# A nanobody against a YCII-related protein, round by round

The surface we are covering belongs to a YCII-related domain-containing protein from Actinomycetes. It runs along a helical face, where charged side chains mix with hydrophobic ones, and continues onto a loop rich in glycine and proline. Every structure and outcome here is a computer prediction, with binding judged from a modelled interface and never measured.

Here is the target: MATFAVTYTYSDATTAGRDEHRPRHVEFLKSVFEEGLLVKSGPFGPEEAPGALLIIKGENKVEVETLMNRDPFHQNNLIDQREIRQWNIFFGADQN

And here is the starting nanobody: EVQLQASGGGLVQAGGSLRLSCAASGSNSYILPAAWYRQSPGKERELVAKSVFKKIEYADSVKGRFTISNDAAKNTVDLQMNSLKPEDTAVYYCNAFVLVYSGDYGSASNVWGQGTQVTVSS

Folding the sequences together gives this model.
């Protein structure tokens, strides 16, 4: 099972939509974490452009894409750009 | 700014039951890893139960009698205490990581609740 870096970039145009759907988005993330597939996640800091980083386990990129398509933010078109890239951990690999 | 409120304590006869509840303030806060501790007069605070999602730990003295659980709908972490004994008399405290969102930003912190008194009479 490989590790993937998923990044979200948000547009200001969808801020209200994200505020509305955030409880369900958090519940989705909790469910992925409970399945053992979400390693770490969180929003970027306030001096960065708004977005998030999520570290996800999956067999391949297509599986991770399919999983992340369940995110209410994705389903409601509230993410301006989503990138999914395989991430090879050099340091910290045994600290999950 | 974020607060945890423990409730549900009281006086109960030995063999009885109580359910403690720990709630986070605000609609934009979520409780994640959480624990219950207790402190008897003249003793140090001790861990009673700890929940880190799939991993649950109990103190040996409460195993089989106490159950920690999350209630996602109420955003609480509860402690069901059955078969209570006089030695369970203590002030019970909850401790949790609480996520607070402010729009597209947020923070996480480890927060202690106010204690709730549990008294078990013999």
């Amino acid at each position: 099972m490989a590790t993937f870096a998923v990044t979200y970039t948000y547009s200001d145009a969808t801020t209200a939509g994200r505020d509305e759907h955030r409880p369900r988005h958090v519940e989705f993330l909790k469910s992925v974490f409970e399945e053992g597939l979400l390693v770490k996640s969180g929003p970027f800091g306030p001096e960065e452009a708004p977005g998030a980083l999520l570290i996800i386990k999956g067999e391949n990129k297509v599986e991770v894409e399919t999983l992340m398509n369940r995110d209410p933010f994705h389903q409601n078109n509230l993410i301006d750009q989503r990138e999914i890239r395989q991430w090879n951990i050099f340091f910290g690999a045994d600290q999950n | 700014e974020v607060q945890l409120q423990a409730s549900g304590g009281g006086l109960v006869q030995a063999g009885g039951s109580l359910r403690l509840s720990c709630a986070a303030s605000g609609s934009n806060s979520y409780i994640l890893p959480a624990a219950w501790y207790r402190q008897s007069p003249g003793k140090e605070r001790e861990l009673v139960a700890k929940s880190v999602f799939k991993k649950i730990e109990y103190a040996d003295s409460v195993k089989g009698r106490f159950t920690i659980s999350n209630d996602a709908a109420k955003n609480t972490v509860d402690l069901q205490m059955n078969s209570l004994k006089p030695e369970d008399t203590a002030v019970y405290y909850c401790n949790a990581f609480v996520l607070v969102y402010s729009g597209d930003y947020g923070s996480a912190s480890n927060v202690w609740g106010q204690g709730t008194q549990v008294t078990v009479s013999s």

We number each chain sequentially, without an antibody numbering scheme. Mutations are always in the binder, and each round builds on the running best, initially the starting design.

## Round 1: Phe53 to Gly, Lys54 to Asn

We begin in CDR2, where Phe53 rests on the target's Phe33 and Glu34, and Lys54 also touches Glu34. Changing them to Gly and Asn is predicted to favor binding, so we carry both forward.

Gly53 only grazes the target's Phe33, and Asn54 brushes Glu34, Glu35 and Gly36. In CDR3, Asp104 and Tyr105 lose touch with the target's Pro50, and Tyr105 drops a hydrogen bond to Glu48's backbone. These thinner contacts don't explain the gain, though smaller residues may relieve crowding.

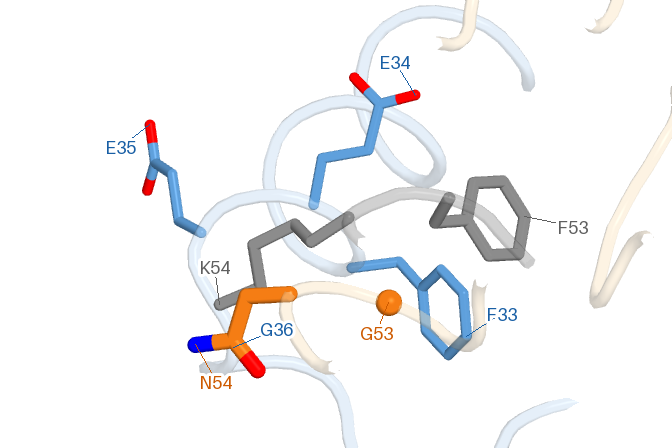
Phe53 to Gly and Lys54 to Asn beside the target's Phe33 and Glu34, with old side chains gray, new ones orange and target residues blue. Here and below, any dashes link polar atoms that lie close in one sampled model; the description keeps to bonds found in a majority of the models.

## Round 2: Tyr101 to Ala, Tyr105 to Thr

In CDR3, Tyr101 lies against the target's Arg22 and Val26, and Tyr105 against Gly45 and Pro46. With Ala and Thr in their places, predicted binding worsens.

No reliable bound arrangement emerges. Both mutations remove broad aromatic surfaces, probably leaving too little to pack against the target.

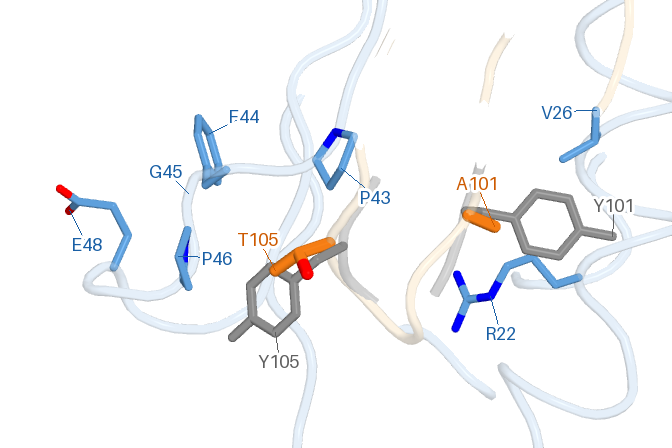
Tyr101 to Ala and Tyr105 to Thr near the target's Arg22, Val26, Gly45 and Pro46.

## Round 3: Asn28 to Gly, Val52 to Phe

Neither Asn28 in CDR1 nor Val52 in CDR2 touches the target consistently. For the variant with Gly28 and Phe52, we'd expect binding stronger than the running best's, and both mutations stay.

Gly28 still makes no lasting contact, but Phe52 reaches the target's Phe33. The binder also gains packing from Tyr30 to the target's Pro23 and from Asn54 to Gly36, plus a hydrogen bond from Ile31's backbone to Lys30. Ring against ring is a plausible benefit, although glycine's flexibility could also help CDR1 settle.

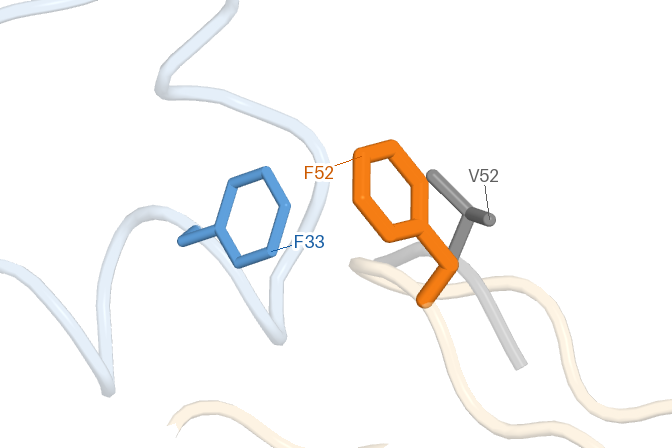
Val52 to Phe beside the target's Phe33.

## Round 4: Phe52 to Trp, Asn54 to Gln

Phe52 sits on the target's Phe33, and Asn54 on Glu35 and Gly36. Consider enlarging them to Trp and Gln. Relative to the running best, predicted affinity is lowered.

Trp52 keeps its partner, while Gln54 adds the target's Glu34 and a hydrogen bond to Glu35's backbone. Extra contact evidently guarantees nothing; perhaps the larger pair fits less comfortably.

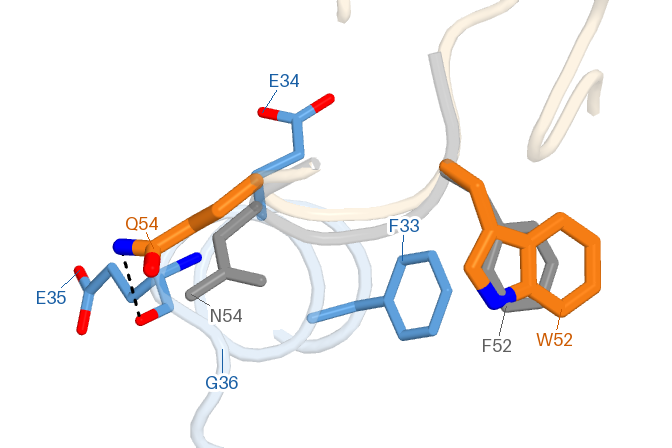
Phe52 to Trp and Asn54 to Gln against the target's Phe33 through Gly36.

## Round 5: Leu32 to Gln, Pro33 to Phe

In CDR1, Leu32 grazes the target's Lys30, and Pro33 has no consistent partner. Replacing them with Gln and Phe is predicted to be strongly detrimental to binding.

Gln32 skims the target's Lys30 and Phe33, and the binder's new phenylalanine packs on that same Phe33. Asn54 gains a backbone-to-backbone hydrogen bond with the target's Glu34, while Tyr105 loses Pro50, a contact it had regained. These shifts don't readily account for so large a drop.

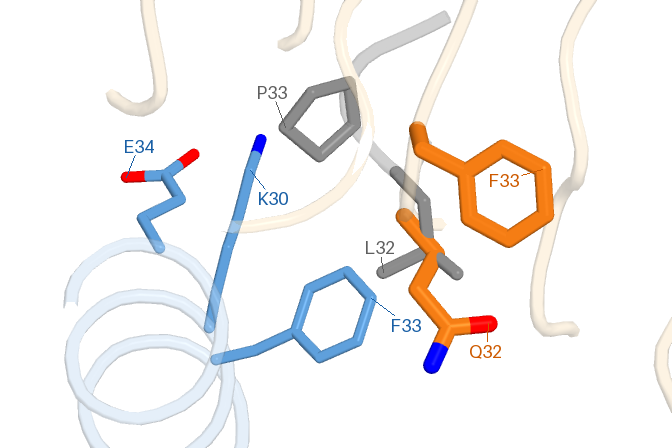
Leu32 to Gln and Pro33 to Phe near the target's Lys30, Phe33 and Glu34.

## Round 6: Pro33 to Lys, Asp104 to Phe

Pro33 makes no steady contact, whereas Asp104 forms salt bridges with the target's Arg18 and Arg22 and packs against Tyr10 and Pro50. Putting Lys at 33 and Phe at 104 strongly disfavors binding in the prediction.

The binder cannot be placed with confidence. Losing the negative charge between the arginines is a likely cause, though lysine may contribute.

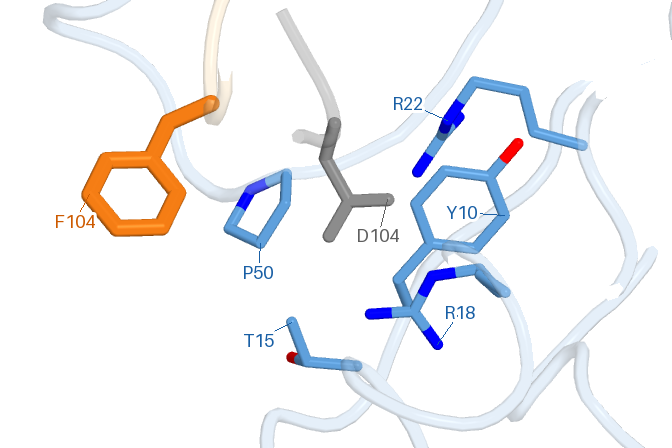
Asp104 to Phe, laid onto the earlier design's pose, near the target's Tyr10, Arg18 and Arg22.

## Round 7: Asn54 to Tyr, Gly106 to Ser

Asn54 meets the target's Glu35 and Gly36, and Gly106 in CDR3 just reaches Pro43. With Tyr and Ser there, computed binding worsens sharply.

The docking is now uncertain. Tyrosine may be too bulky for the helix end, or CDR3 may need glycine's backbone freedom.

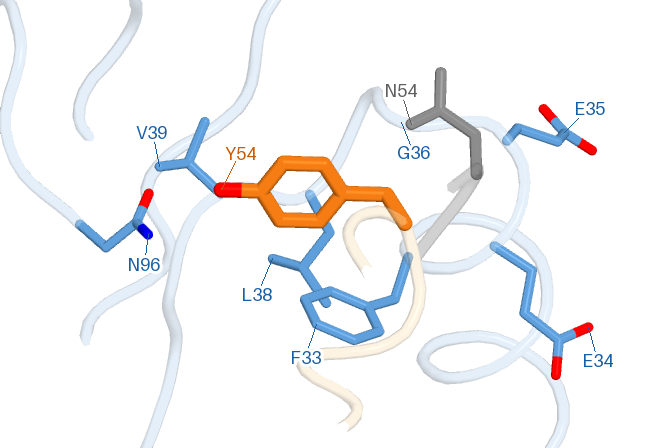
Asn54 to Tyr near the target's Glu34, Glu35 and Gly36.

## Round 8: Tyr30 to Asn, Gly103 to Glu

Tyr30 in CDR1 covers the target's Pro23 and Val26, while Gly103's backbone hydrogen-bonds to Arg22. For the Asn30 and Glu103 variant, we'd expect binding much weaker than the running best's.

No dependable pose appears. Asparagine probably covers that hydrophobic patch poorly, and glutamate, despite the nearby arginine, may distort the CDR3 backbone.

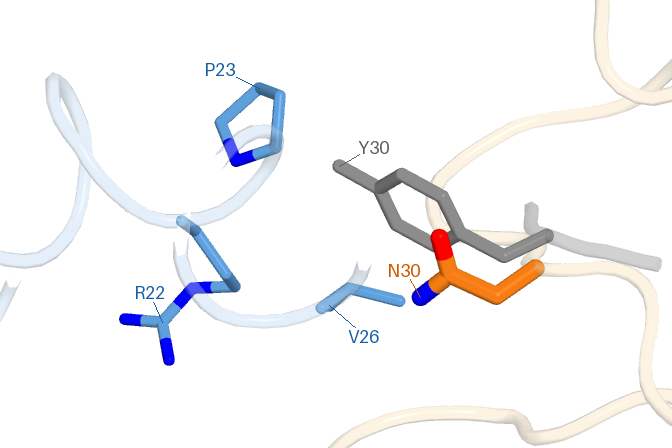
Tyr30 to Asn, overlaid on the earlier design's pose, beside the target's Pro23 and Val26.

## Round 9: Tyr105 to Asn, Gly106 to Pro

Tyr105 lies along the target's Gly45, Pro46 and Pro50 and again hydrogen-bonds to Glu48's backbone; Gly106 brushes Pro43. Consider Asn at 105 and Pro at 106. Predicted affinity falls far below the running best's.

The complex is left unresolved. A ring suits a proline-rich surface, and this pair removes one while stiffening the backbone, so either mutation could be responsible.

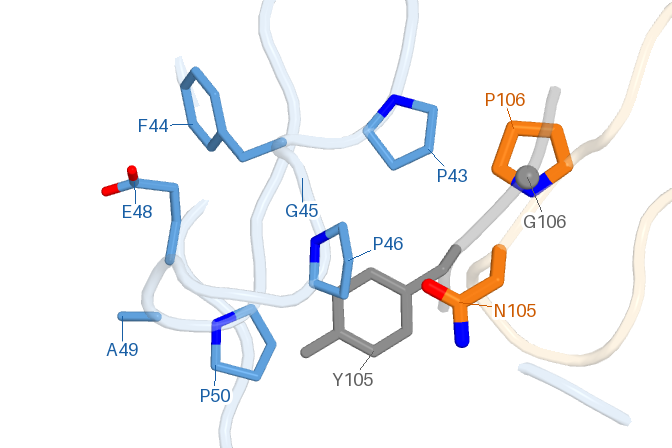
Tyr105 to Asn and Gly106 to Pro along the target's Pro43 through Pro50.

## Round 10: Asn54 to Asp, Asp104 to Glu

Asn54 borders the target's Glu35 and Gly36, and Asp104 pairs with Arg18 and Arg22. For predicted binding, changing them to Asp and Glu is highly detrimental.

We get no trustworthy placement, although position 104 keeps its charge. Glutamate may be too long there, or Asp54 may be repelled by the target's glutamates.

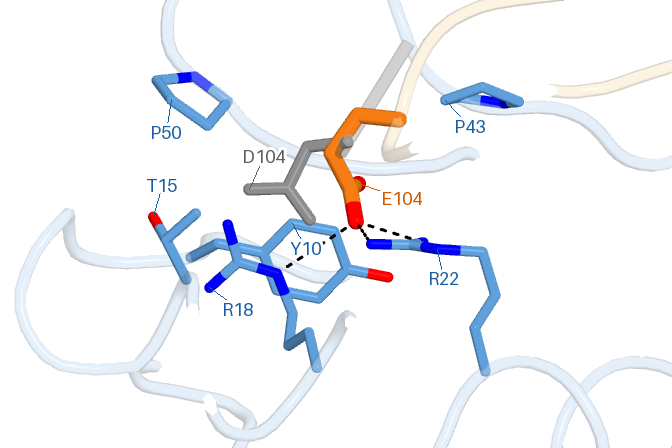
Asp104 to Glu near the target's Tyr10, Arg18 and Arg22.

## Round 11: Leu32 to Ala, Pro33 to His

We return to Leu32, in light contact with the target's Lys30, and Pro33, which lacks a regular partner. Ala and His at these positions are predicted to favor binding greatly, and this becomes the running best.

Ala32 skims the target's Lys30 and Phe33, and His33 packs on Phe33. The binder's framework Ala72 now meets the target's Lys30, and Asp104 gains a hydrogen bond to Thr15. Phenylalanine at 33 also reached that ring in round 5, so the contact alone is insufficient. Perhaps a small residue beside a compact, polar ring seats the whole binder better.

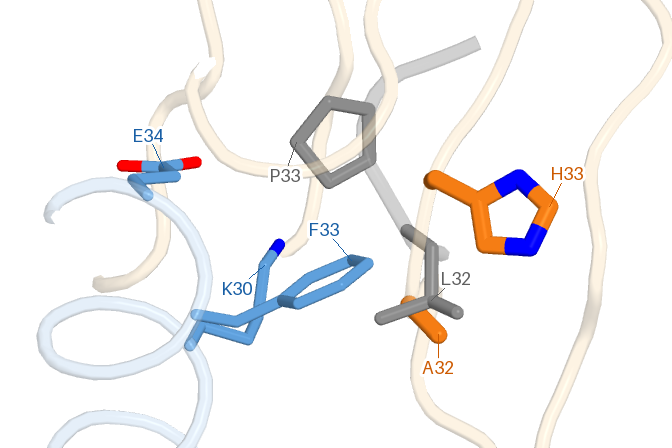
Leu32 to Ala and Pro33 to His near the target's Lys30, Phe33 and Glu34.

## Round 12: Gly53 to Leu, Asn54 to Arg

Gly53 grazes the target's Phe33 and Glu34, and Asn54 rests on Glu35 and Gly36. With Leu and Arg substituted, modelled binding worsens considerably.

Leu53 packs on the target's Lys30 and Glu34, and Arg54 forms a salt bridge with Glu34. But the binder's His33 loses the target's Phe33, and Ala72 loses Lys30. The added bulk seems to displace contacts worth more than the new charge pair.

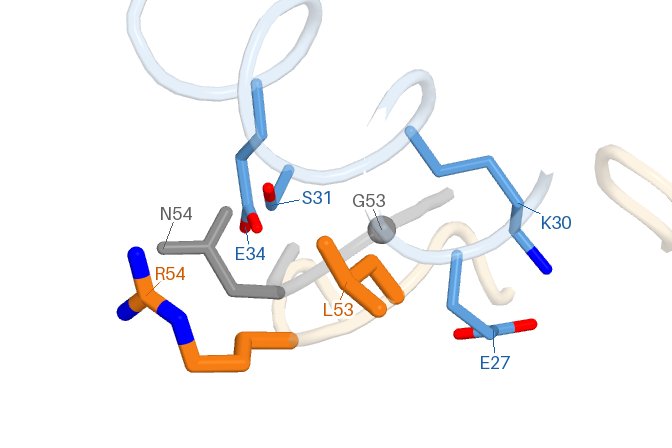
Gly53 to Leu and Asn54 to Arg near the target's Lys30 and Glu34, with the old binder laid onto the new pose.

## Round 13: Ile31 to Asp, Gly53 to Arg

Ile31 hydrogen-bonds through its backbone to the target's Lys30, while Gly53 lies lightly against Phe33 and Glu34. For the Asp31 and Arg53 variant, we'd expect far weaker binding than the running best's.

Complementary charges are nearby, yet no convincing pose forms. Arginine may crowd position 53, or aspartate may unsettle CDR1.

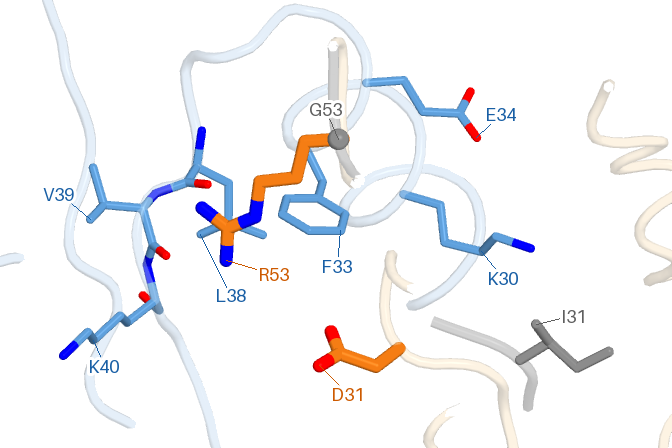
Ile31 to Asp and Gly53 to Arg, placed on the earlier design's pose, near the target's Lys30, Phe33 and Glu34.

## Round 14: Tyr101 to Leu, Asp104 to Tyr

Tyr101 packs on the target's Arg22 and Val26, and Asp104's polar partners are Thr15, Arg18 and Arg22. Consider Leu at 101 and Tyr at 104. Against the running best, computed affinity is greatly lowered.

The binder's position becomes unclear, plausibly because the target's Arg22 loses both a neighboring ring and a countercharge.

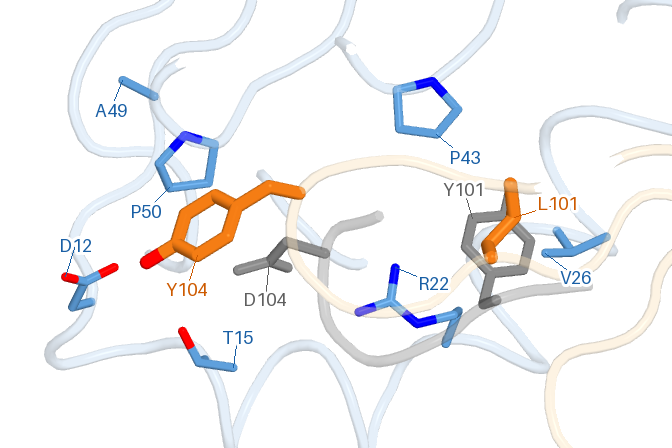
Tyr101 to Leu and Asp104 to Tyr, set on the earlier design's pose, near the target's Thr15, Arg22 and Val26.

## Round 15: Asn54 to Met, Gly106 to Trp

Asn54 contacts the target's Glu35 and Gly36, and Gly106 skims Pro43. Exchanging them for Met and Trp is predicted to be very detrimental to binding.

No pose is well supported. Methionine puts a nonpolar chain beside acidic residues, and tryptophan may simply not fit where glycine sits.

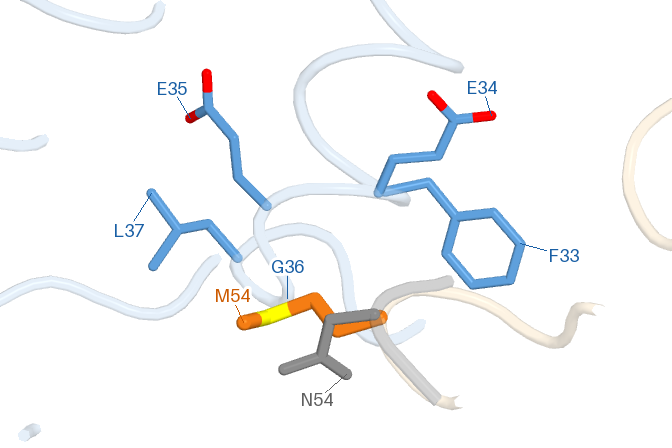
Asn54 to Met, superposed on the earlier design's pose, beside the target's Glu34, Glu35 and Gly36.

## Round 16: Tyr30 to Glu, Asp104 to Ser

Tyr30 rests on the target's Pro23 and Val26, and Asp104 bridges Arg18 and Arg22. Glu at 30 with Ser at 104 is expected to disfavor binding heavily.

The docking is again unreliable. Serine is small and polar but cannot form salt bridges, and glutamate probably suits the hydrophobic patch badly.

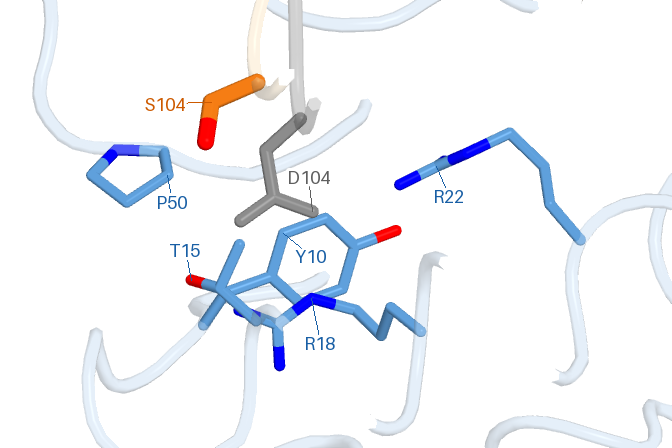
Asp104 to Ser, laid onto the earlier design's pose, near the target's Thr15, Arg18 and Arg22.

## Round 17: Ala32 to Gln, Tyr101 to Glu

Ala32 brushes the target's Lys30 and Phe33, and Tyr101 lies over Arg22 and Val26. With Gln and Glu in their places, predicted binding worsens steeply.

We have no secure pose to inspect. Glutamate could attract the arginine but would cover the valine poorly. Gln32 also featured in round 5's decline, making it another suspect.

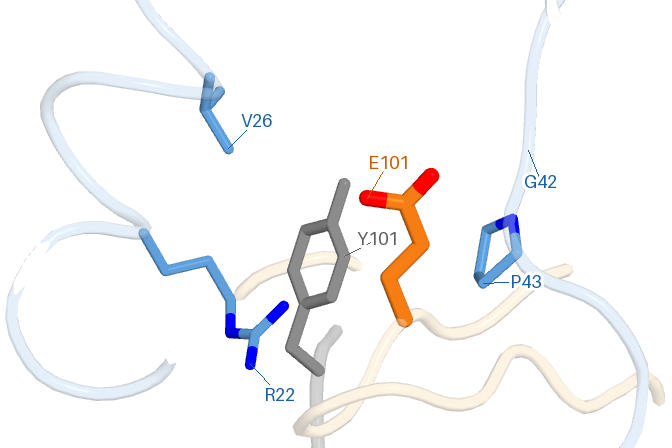
Tyr101 to Glu near the target's Arg22 and Val26.

## Round 18: Phe52 to Ile, Tyr101 to Phe

Phe52 packs on the target's Phe33, and Tyr101 on Arg22 and Val26. For the Ile52 and Phe101 variant, we'd expect binding well below the running best's.

Both new residues keep those partners, though Asp104 loses its hydrogen bond to the target's Thr15. That explains little of so large a drop; the ring at 52, the hydroxyl at 101, or both may matter.

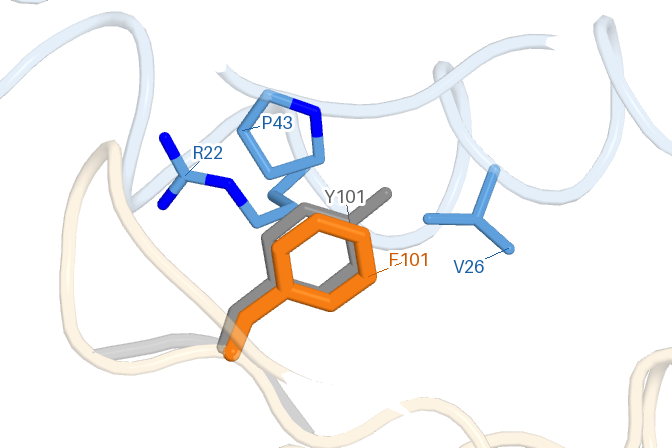
Tyr101 to Phe beside the target's Arg22, Val26 and Pro43.

## Round 19: Tyr30 to Pro, Asn54 to Asp

Tyr30 covers the target's Pro23 and Val26, and Asn54 adjoins Glu35 and Gly36. Consider Pro at 30 and Asp at 54. Relative to the running best, predicted affinity is drastically lowered.

The bound arrangement is in doubt. Proline removes the aromatic surface and constrains CDR1, while aspartate may again face repulsion from the target's glutamates.

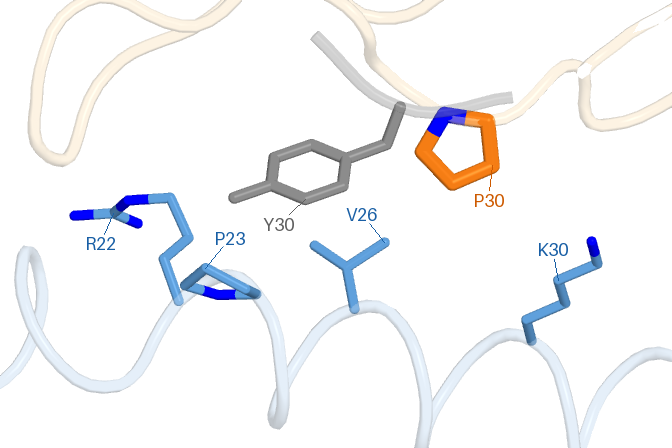
Tyr30 to Pro near the target's Pro23 and Val26.

## What this target wants from a binder

The best design overall comes from round 11, with a confidently modelled interface and predicted binding far better than the start's. It carries Asn28 to Gly, Leu32 to Ala, Pro33 to His, Val52 to Phe, Phe53 to Gly and Lys54 to Asn.

Its sequence is: EVQLQASGGGLVQAGGSLRLSCAASGSGSYIAHAAWYRQSPGKERELVAKSFGNKIEYADSVKGRFTISNDAAKNTVDLQMNSLKPEDTAVYYCNAFVLVYSGDYGSASNVWGQGTQVTVSS

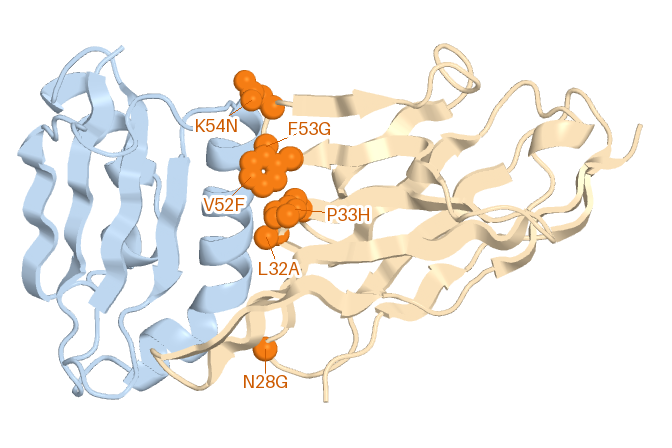
The whole final complex, with the target pale blue, the binder pale orange and side chains that differ from the start as orange spheres.

Because mutations always come in pairs, preferences at single positions remain inferences. In CDR3, the predictions favor a short acid, Asp104, between the target's Arg18 and Arg22 and within reach of Thr15. They favor tyrosines around it, at 101 against the target's Arg22 and Val26 and at 105 along the proline-rich loop, with flexible glycines at 103 and 106.

Along the helix, they favor Tyr30 over the target's Pro23 and Val26, Ile31's backbone bonded to Lys30, and the binder's His33 and Phe52 against the target's Phe33. The neighbors fare best when small and neutral: Ala32, Gly53 and Asn54. In this arrangement the framework joins in, with Asn70 hydrogen-bonding to the target's Glu34 and Ala72 packing on Glu27 and Lys30.

The predictions argue against replacing those tyrosines or Asp104, and against adding bulk or charge at 53 and 54. Even a new salt bridge is predicted to be a poor trade when the packing around it is lost.